Mutating a nanobody against an aldo/keto reductase

The target was an aldo/keto reductase from the Terrabacteria group.

Target sequence: MKSGIAREDVFLVSKVWIQDAGYDRTIRSFEKTLENLQTDYLDLYLIHMPYGDYYGSWRAMEKLYRDGRIKAIGVCNFEADRLVDLILSHEVMPAVNQIEIHPFCQQKELRKVMEMYDIRMTAWAPFVEGRSGIFQNDTLAAIGSAYNKTPAQVILRWLIQEGIAVIPKSVHRERIEENFMVDDFQLADAEMEKIRDMDTRDTMILAIRSLDEVYRLHEIRFEQ

Starting nanobody, numbered sequentially along the chain: QVQLQESGGGLVQAGGSLRLSCAASGTIFFLSVLGWYRQAPGKERELVASILSQGRTNYADSVKGRFTISRDNAKNTVYLQMNSLKPEDTAVYYCAVKEGRTKDPEGNYDYWGQGTQVTVSS

Here is the predicted structure of the unmutated complex.
């Protein structure tokens, strides 16, 4: 923890895991999170996975949001059907949906739905966790060489130009772009299109609808 | 507490340009919907331009093609570039921020600036 940083200068994000889904369980997990972080409020609180009693979790989060305990509420890993059902069933709109996005999985159809509702699309695993040869990809390397930039920098610039947010977890948000040196160039339309053509239309890390994944994720426990 | 500070207004001849800026503090800016409104003497405040959190823009018909709204999330600042200004663009221009996340997205901005005067002479 950095000494001397004011609370209002820190953007705190947390998520409620499957084990704590449900109205009362979410409230207890939230209060424990505040104790552990030594704060009275969160900036952003997210449903981590669309499993378990996540409608109960959402209702708890709506209450906490209306009470000023959470500044924004959202979800992770919601596909379009679940996202729209959540929206139609509740009063408060999610501010974000954090999903697997990288050049090989671009979520184009989900993006259209989220744009309709002005729900901010945010990425996890933008570098495919280093897999699938992403840092050695010929298309990204060729684009980057024209700007003297790495494939990672090209991916980050692509996300910025697609309007896909990078949410800081526990650091100052405005420093992320400066720390990766991606503000000094802009990809051309033709280059953006080449990256769009890399989309396989499938996830590579999290297969949210597979039975194996449902069993695996329900076995994971996080200590509070 | 949310605070909005407009700047960039002034006197300009018809056909000229101005750029308005609005710096925001106390809000989660990248999740906010931002708008520019204007109010001419004796008239109701009207929407000029808006920009959604994901970047989609909307413009009043009277300013399409002449005005451009943009946002810089790193600086928590929204801009209105006004080109080809006409005397009828004369008004006080207000910056507005919507933070609310209810299903009623229309017309209910939560926070407003003090306004900046734009005067376009013929």
């Amino acid at each position: 923890m950095k000494s001397g940083i004011a609370r209002e200068d820190v953007f705190l994000v947390s998520k409620v895991w499957i084990q704590d889904a449900g109205y009362d369980r979410t409230i207890r997990s939230f209060e424990k999170t505040l104790e552990n972080l030594q704060t009275d409020y969160l900036d952003l609180y997210l449903i981590h996975m669309p499993y378990g009693d996540y409608y109960g979790s959402w209702r708890a989060m709506e209450k906490l949001y209306r009470d000023g305990r959470i500044k924004a509420i959202g979800v992770c890993n919601f596909e379009a059907d679940r996202l729209v059902d959540l929206i139609l069933s509740h009063e408060v709109m999610p501010a974000v949906n954090q999903i697997e996005i990288h050049p090989f999985c671009q979520q184009k159809e989900l993006r259209k739905v989220m744009e309709m509702y002005d729900i901010r699309m945010t990425a996890w695993a933008p570098f495919v966790e280093g897999r699938s040869g992403i840092f050695q990809n010929d298309t990204l390397a060729a684009i980057g060489s024209a700007y003297n930039k790495t494939p990672a920098q090209v991916i980050l610039r692509w996300l910025i130009q697609e309007g896909i947010a990078v949410i800081p977890k526990s650091v100052h948000r405005e420093r992320i772009e400066e720390n990766f040196m991606v503000d000094d160039f802009q990809l051309a339309d033709a280059e953006m299109e080449k990256i769009r053509d890399m989309d396989t239309r499938d996830t590579m890390i999290l297969a949210i609808r597979s039975l194996d994944e449902v069993y695996r994720l329900h076995e994971i426990r996080f200590e509070q | 507490q949310v605070q909005l500070q407009e700047s960039g207004g002034g006197l300009v001849q018809a056909g000229g340009s101005l750029r308005l800026s609005c710096a925001a503090s106390g809000t989660i800016f990248f999740l906010s919907v931002l708008g520019w409104y204007r109010q001419a003497p004796g008239k109701e405040r009207e929407l000029v331009a808006s920009i959604l959190s994901q970047g989609r823009t909307n413009y009043a018909d009277s300013v399409k093609g002449r005005f451009t709204i943009s946002r810089d999330n790193a600086k928590n600042t929204v801009y209105l570039q006004m080109n080809s200004l006409k005397p009828e663009d004369t008004a006080v221009y207000y910056c507005a921020v919507k933070e609310g996340r209810t299903k009623d997205p229309e017309g209910n901005y939560d926070y407003w600036g003090q306004g900046t005067q734009v005067t376009v002479s013929s």

All structures and binding outcomes described here were computed rather than measured.

1. The first mutation was Q54->E in CDR2, where the glutamine lay against target E115 and D118 and hydrogen-bonded to D118 through its backbone. The interface was predicted to be less stable, so the starting design remained the incumbent. E54 placed a negative charge beside both target acids, and repulsion probably outweighed a new salt bridge from binder R101 to target D118.

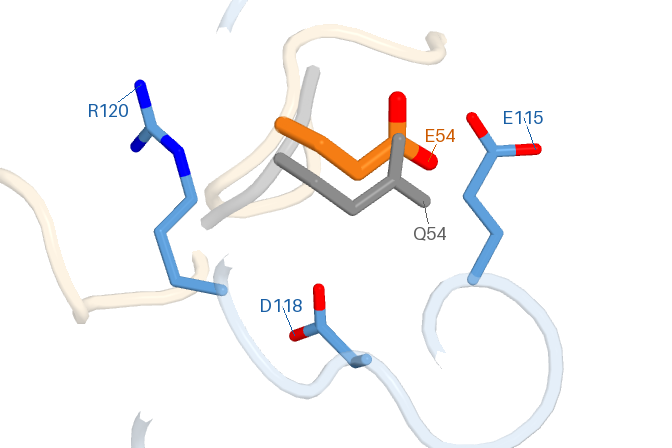
Q54->E beside target E115, D118 and R120, with the old side chain gray, the new one orange and target residues blue. The close-ups each come from a single predicted structure, whose polar contacts are dashed; the text follows the consensus of the predictions, so the two can differ.

2. R101->I replaced a CDR3 arginine that rested on target M93 and A95 and made hydrogen bonds with Y65, M93 and D118. When it was introduced, the modelled complex was weaker, and the incumbent stayed. I101 retained only the packing on target M93. A short, branched hydrocarbon apparently could not replace arginine's reach and polar tip.

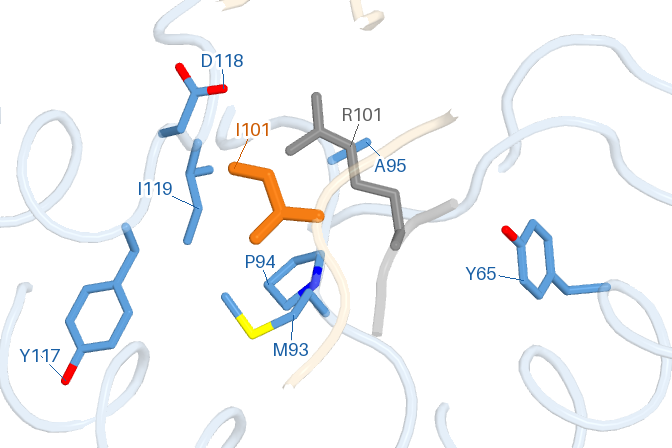
R101->I with target Y65, M93, A95 and D118.

3. I28->N, Q54->R and K103->R changed one residue in each CDR. I28 had leaned on target F11 and K71, Q54 on E115 and D118, and K103 on I87 and M93, while also bonding to the backbone of I87 and H90. With these mutations, the binder was predicted to fall far below the incumbent. No reliable pose emerged. Putting a polar amide against target F11 may have hurt, but the three effects could not be separated.

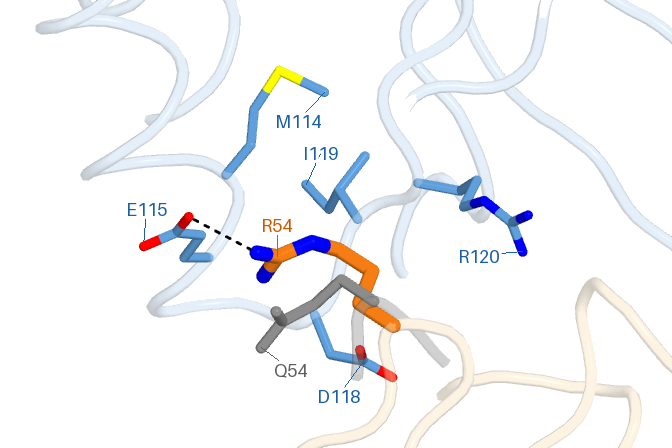
Q54->R near target E115, D118 and R120.

4. F29->M altered a CDR1 residue with no persistent target contact. By the model's reckoning, this variant was a much weaker binder than the incumbent, and it could not be placed with confidence. Contacts did not explain the loss, though the aromatic ring may have supported the loop from within.

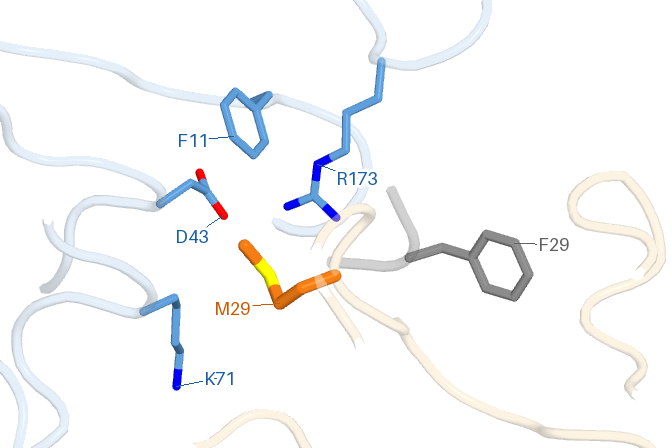
F29->M with target F11, D43, K71 and R173.

5. F29->S changed the same phenylalanine, while S53->V replaced a CDR2 serine that hydrogen-bonded to target D118 through both backbone and side chain. The predicted outcome was a large loss of affinity, and the pair was dropped. The binding position was again uncertain. Valine has no hydroxyl to offer the aspartate, but losing F29 could have been enough by itself.

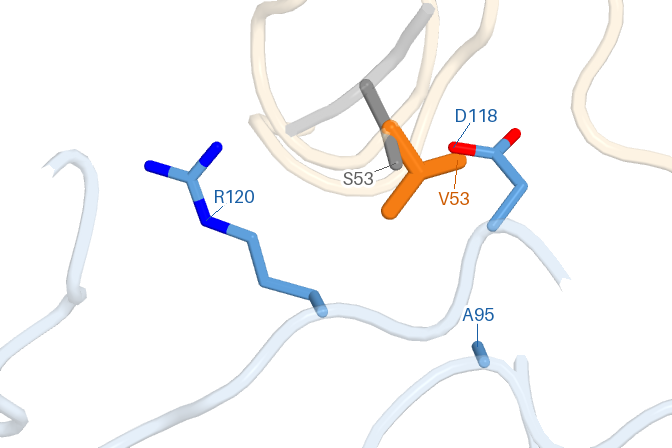
S53->V near target A95, D118 and R120.

6. F30->Y, S53->N and R101->K came together. F30, in CDR1, had nestled against target F11, I167 and R173, S53 had bonded to D118, and R101 had spanned Y65, M93, A95 and D118. Incorporating all three sharply reduced predicted affinity, leaving the incumbent in place. N53 and Q54 gained hydrogen bonds, and K101 formed a salt bridge with target D118. However, Y30 traded its former partners for target R120, K101 lost Y65 and A95, and binder L31 also left A95. The added polar contacts seemingly did not repay the lost packing.

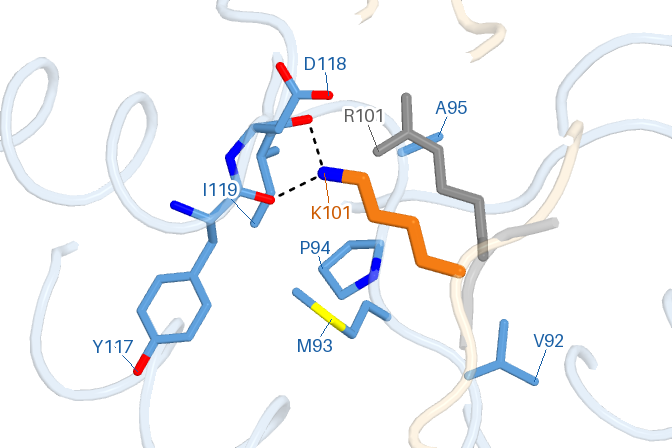
R101->K with target M93, A95, Y117 and D118.

7. Q54->V revisited the glutamine beside target E115 and D118. The resulting interface was predicted to be more stable, and this variant became the incumbent. V54 kept both contacts and the backbone hydrogen bond to D118, and it also packed against target R120. Charged side chains have nonpolar stems, and a compact, neutral valine could plausibly rest on them without the repulsion that glutamate brought.

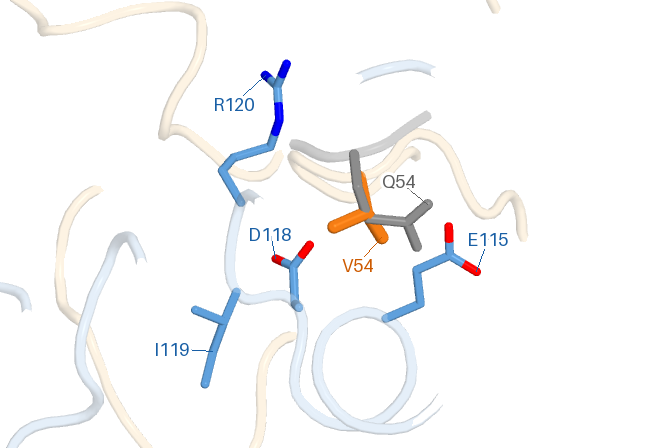
Q54->V among target E115, D118 and R120.

8. I28->T and R101->E replaced the isoleucine touching target F11, D43 and K71 and the arginine whose bonds included those to the backbone of P94 and D118. When they were introduced, the computed complex was far weaker than the incumbent's and had no trustworthy pose. Glutamate cannot donate arginine's side-chain hydrogen bonds and would carry a like charge toward target D118, while threonine offers less nonpolar surface than isoleucine. Either could have contributed.

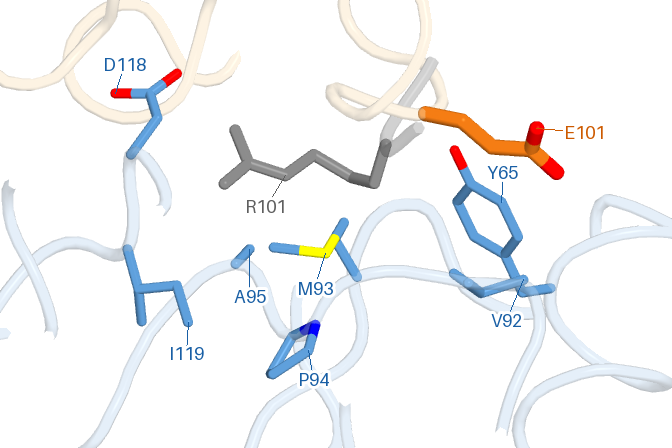
R101->E with target Y65, M93, P94 and D118.

9. G26->T, T27->V and I28->L rewrote a stretch of CDR1. G26 had no lasting contact, T27 grazed target R173, and I28 met F11, D43 and K71. With these mutations, the binder was predicted to surpass the incumbent, and all three were carried forward. V27 settled against target D9 and F11, L28 kept F11 and K71, and T26 stayed clear, although binder L31 lost target A95. Better nonpolar coverage of F11 was a likely reason, but no mutation was tested alone.

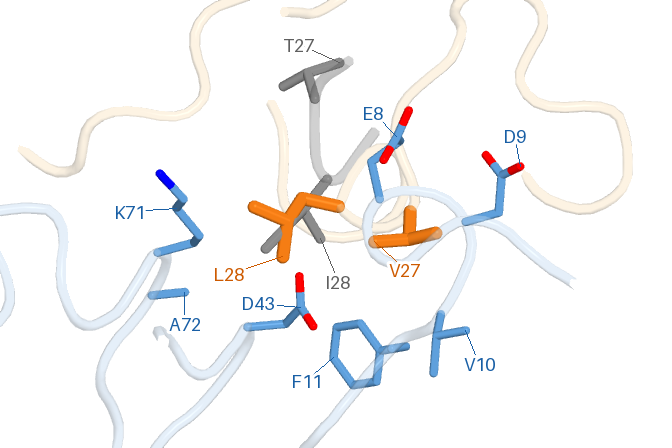
I28->L and T27->V near target D9, F11, D43 and K71.

10. V27->T reversed one of those changes, at the contact with target D9 and F11. It was paired with R101->Y, at the arginine that now also formed a salt bridge with target D118. By the model's reckoning, the variant bound more weakly than the incumbent. T27 kept its packing and added a hydrogen bond to target D43, and Y101 lay against Y65, A72, M93 and A95. Its links to D118 were gone, however, which may have cost more than the ring gained.

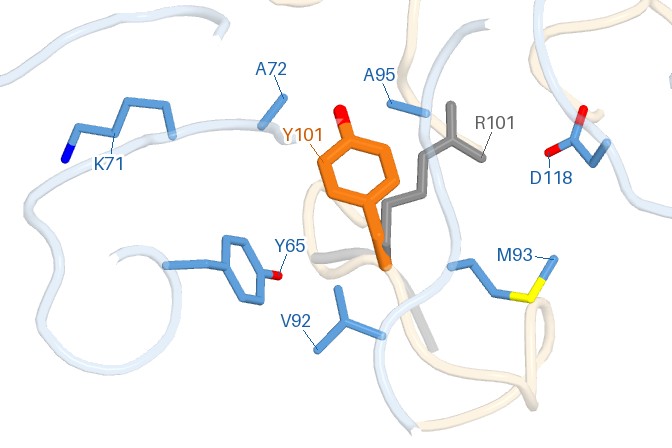
R101->Y among target Y65, A72, M93, A95 and D118.

11. S53->W replaced only the serine bonded to target D118. The prediction was a large loss of affinity, so the incumbent stood. No dependable pose was found. The bulky indole probably could not fit where the small hydroxyl had met the aspartate.

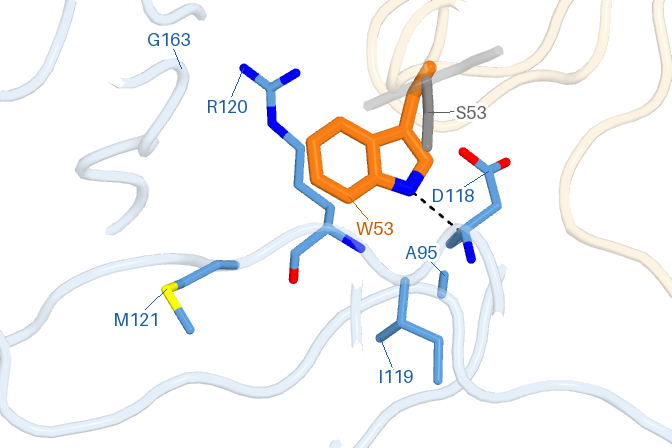
S53->W near target A95, D118 and R120.

12. L28->V, V54->S and G100->R affected the leucine on target F11 and K71, the valine on E115 and D118, and a CDR3 glycine that brushed Y65. Incorporating them greatly lowered predicted affinity, and none was kept. V28 and S54 made only glancing contacts, R100 still just skimmed target Y65, and binder F30 lost a contact with target A165. Shrinking two packing residues at once probably loosened the fit.

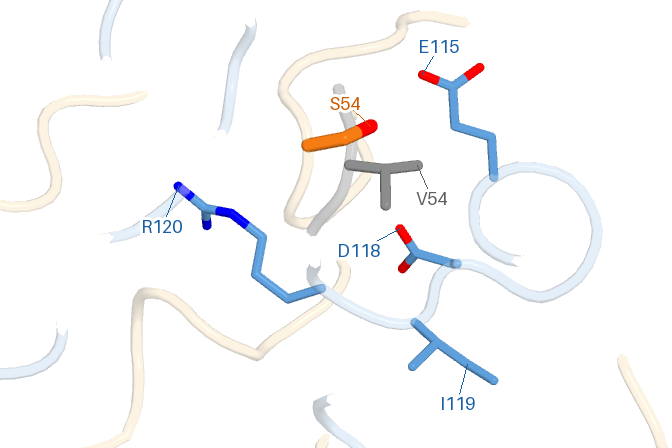
V54->S beside target E115, D118 and R120.

13. F30->N, S53->R and R101->L replaced the ring against target F11, A165 and I167, the hydroxyl at D118, and the arginine reaching from Y65 to D118. The interface was predicted to be far less stable than the incumbent's, and the binder found no convincing position. Each mutation removed a side chain with established contacts, so no single cause could be assigned.

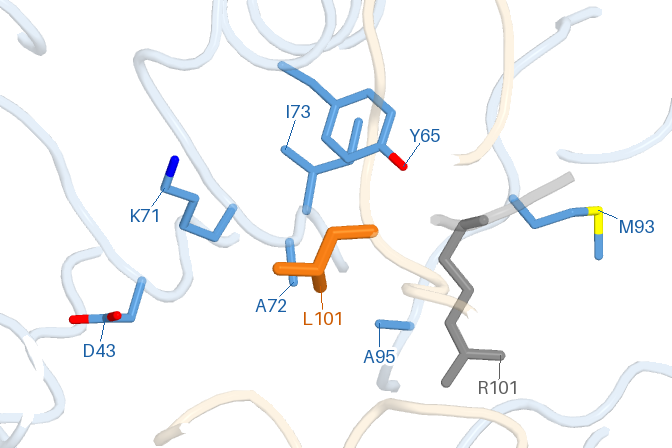
R101->L near target Y65, M93 and A95, with the variant superimposed on the incumbent's pose.

14. R101->Y was combined with P105->K in CDR3, changing the arginine salt-bridged to target D118 and a proline that only brushed that residue. When the pair was introduced, the modelled complex was weaker, and the incumbent remained. Y101 lay on target Y65, A72 and A95, while K105 merely grazed Y117 and D118. Both tyrosine variants had given up the salt bridge, suggesting that a nearby lysine was no substitute.

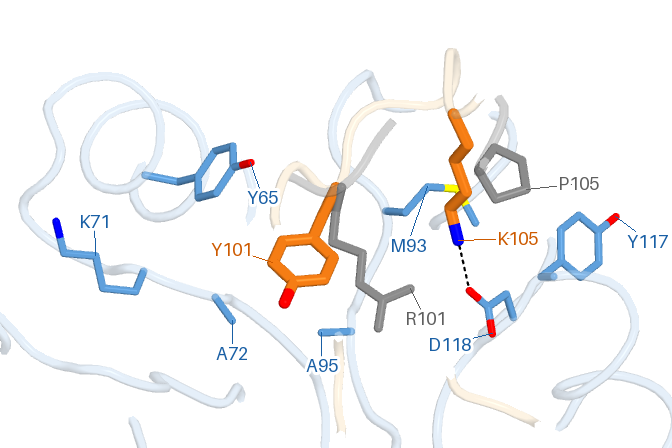
R101->Y and P105->K with target Y65, A72, A95, Y117 and D118.

15. V27->T, V54->R and K103->R changed the valine on target D9 and F11, the valine on E115 and D118, and the lysine bonded to the backbone of I87 and H90. With them, the binder was predicted to sit far below the incumbent. T27 exchanged target D9 for a bond to D43, and R103 bonded to L88 in place of I87. R54 formed a salt bridge with target E115, but binder R56 lost its bond to that residue's backbone, and F30 lost target A165. The new charge pair may simply have displaced a useful contact, though its effect was not isolated.

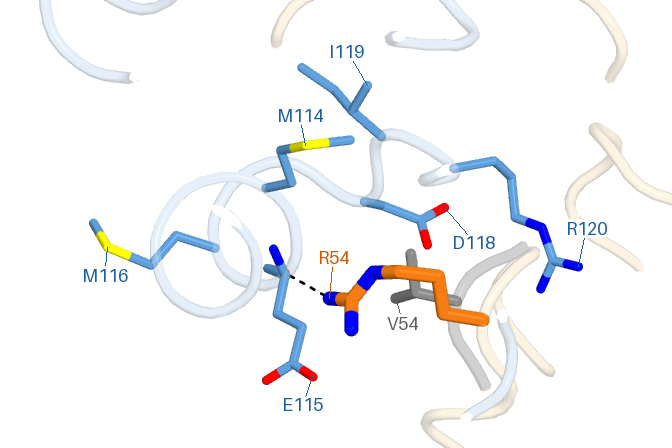
V54->R near target E115, D118 and R120.

16. D104->G and P105->L altered a CDR3 aspartate with no regular target contact and the proline that skimmed target D118. By the model's reckoning, this variant was a stronger binder, and it became the incumbent. Neither new residue held a contact, but binder R101 and K103 gained backbone-to-backbone hydrogen bonds with target M93 and E91, respectively. Adding glycine and removing proline may have freed the loop to align with the target's backbone. Removing an acid near an acidic surface could also have helped.

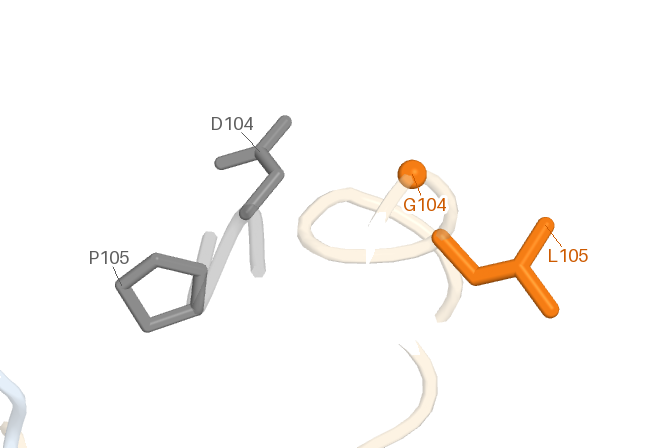
P105->L and D104->G, with the previous binder overlaid on the variant's pose and no target residue near enough to draw.

17. V27->N, F30->W and L31->P changed three CDR1 residues that touched, in turn, target D9 and F11, target F11, I167, R173 and R120, and target V96 and R120. The predicted outcome was a large loss of affinity, and the incumbent was retained. The pose was too uncertain to interpret. Added polarity, a larger ring and a constrained backbone could each have disturbed this nonpolar loop.

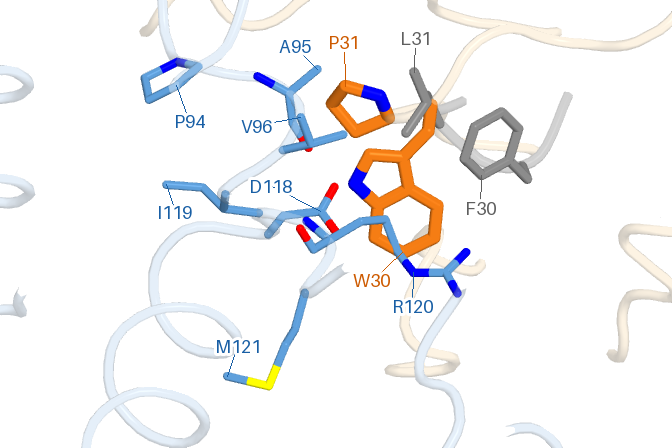
F30->W and L31->P near target A95, V96 and R120, with the variant superimposed on the incumbent's pose.

The best design was variant 16, carrying G26->T, T27->V, I28->L, Q54->V, D104->G and P105->L. It was predicted to bind far better than the start, with a confidently modelled interface.

Final sequence: QVQLQESGGGLVQAGGSLRLSCAASTVLFFLSVLGWYRQAPGKERELVASILSVGRTNYADSVKGRFTISRDNAKNTVYLQMNSLKPEDTAVYYCAVKEGRTKGLEGNYDYWGQGTQVTVSS

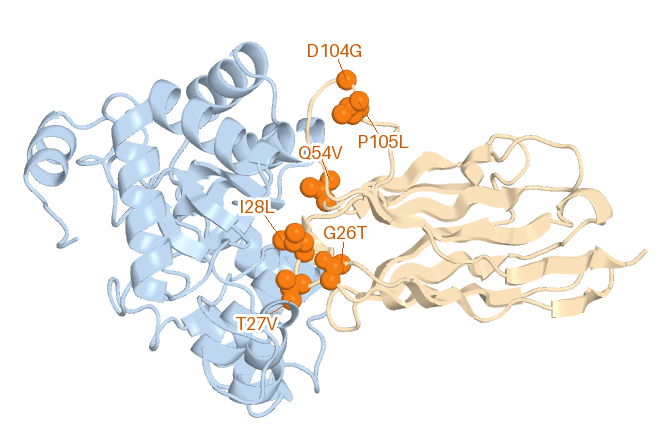
The final complex, with the target pale blue, the binder pale orange and side chains that differ from the start shown as orange spheres.

Against this target, the predictions favored a nonpolar CDR1, with V27, L28 and F30 around target F11 and L31 against target V96 and R120. Binder F29 appeared important despite making no steady contact. In CDR2, they favored the small hydroxyl of S53 at target D118 and a compact, neutral V54 against target E115, D118 and R120, with binder L52 and R56 holding the same region. In CDR3, they favored R101 linking target Y65, M93, A95 and D118, and K103 bonding to the target backbone at I87, H90 and E91, followed by the binder's G104 and L105 pair.

The clearest changes to avoid, each predicted to hurt on its own, were methionine at binder position 29, tryptophan at 53, glutamate at 54 and isoleucine at 101. Combined mutations also argued, less directly, against polar replacements in CDR1 and against trading established packing for extra hydrogen bonds or salt bridges.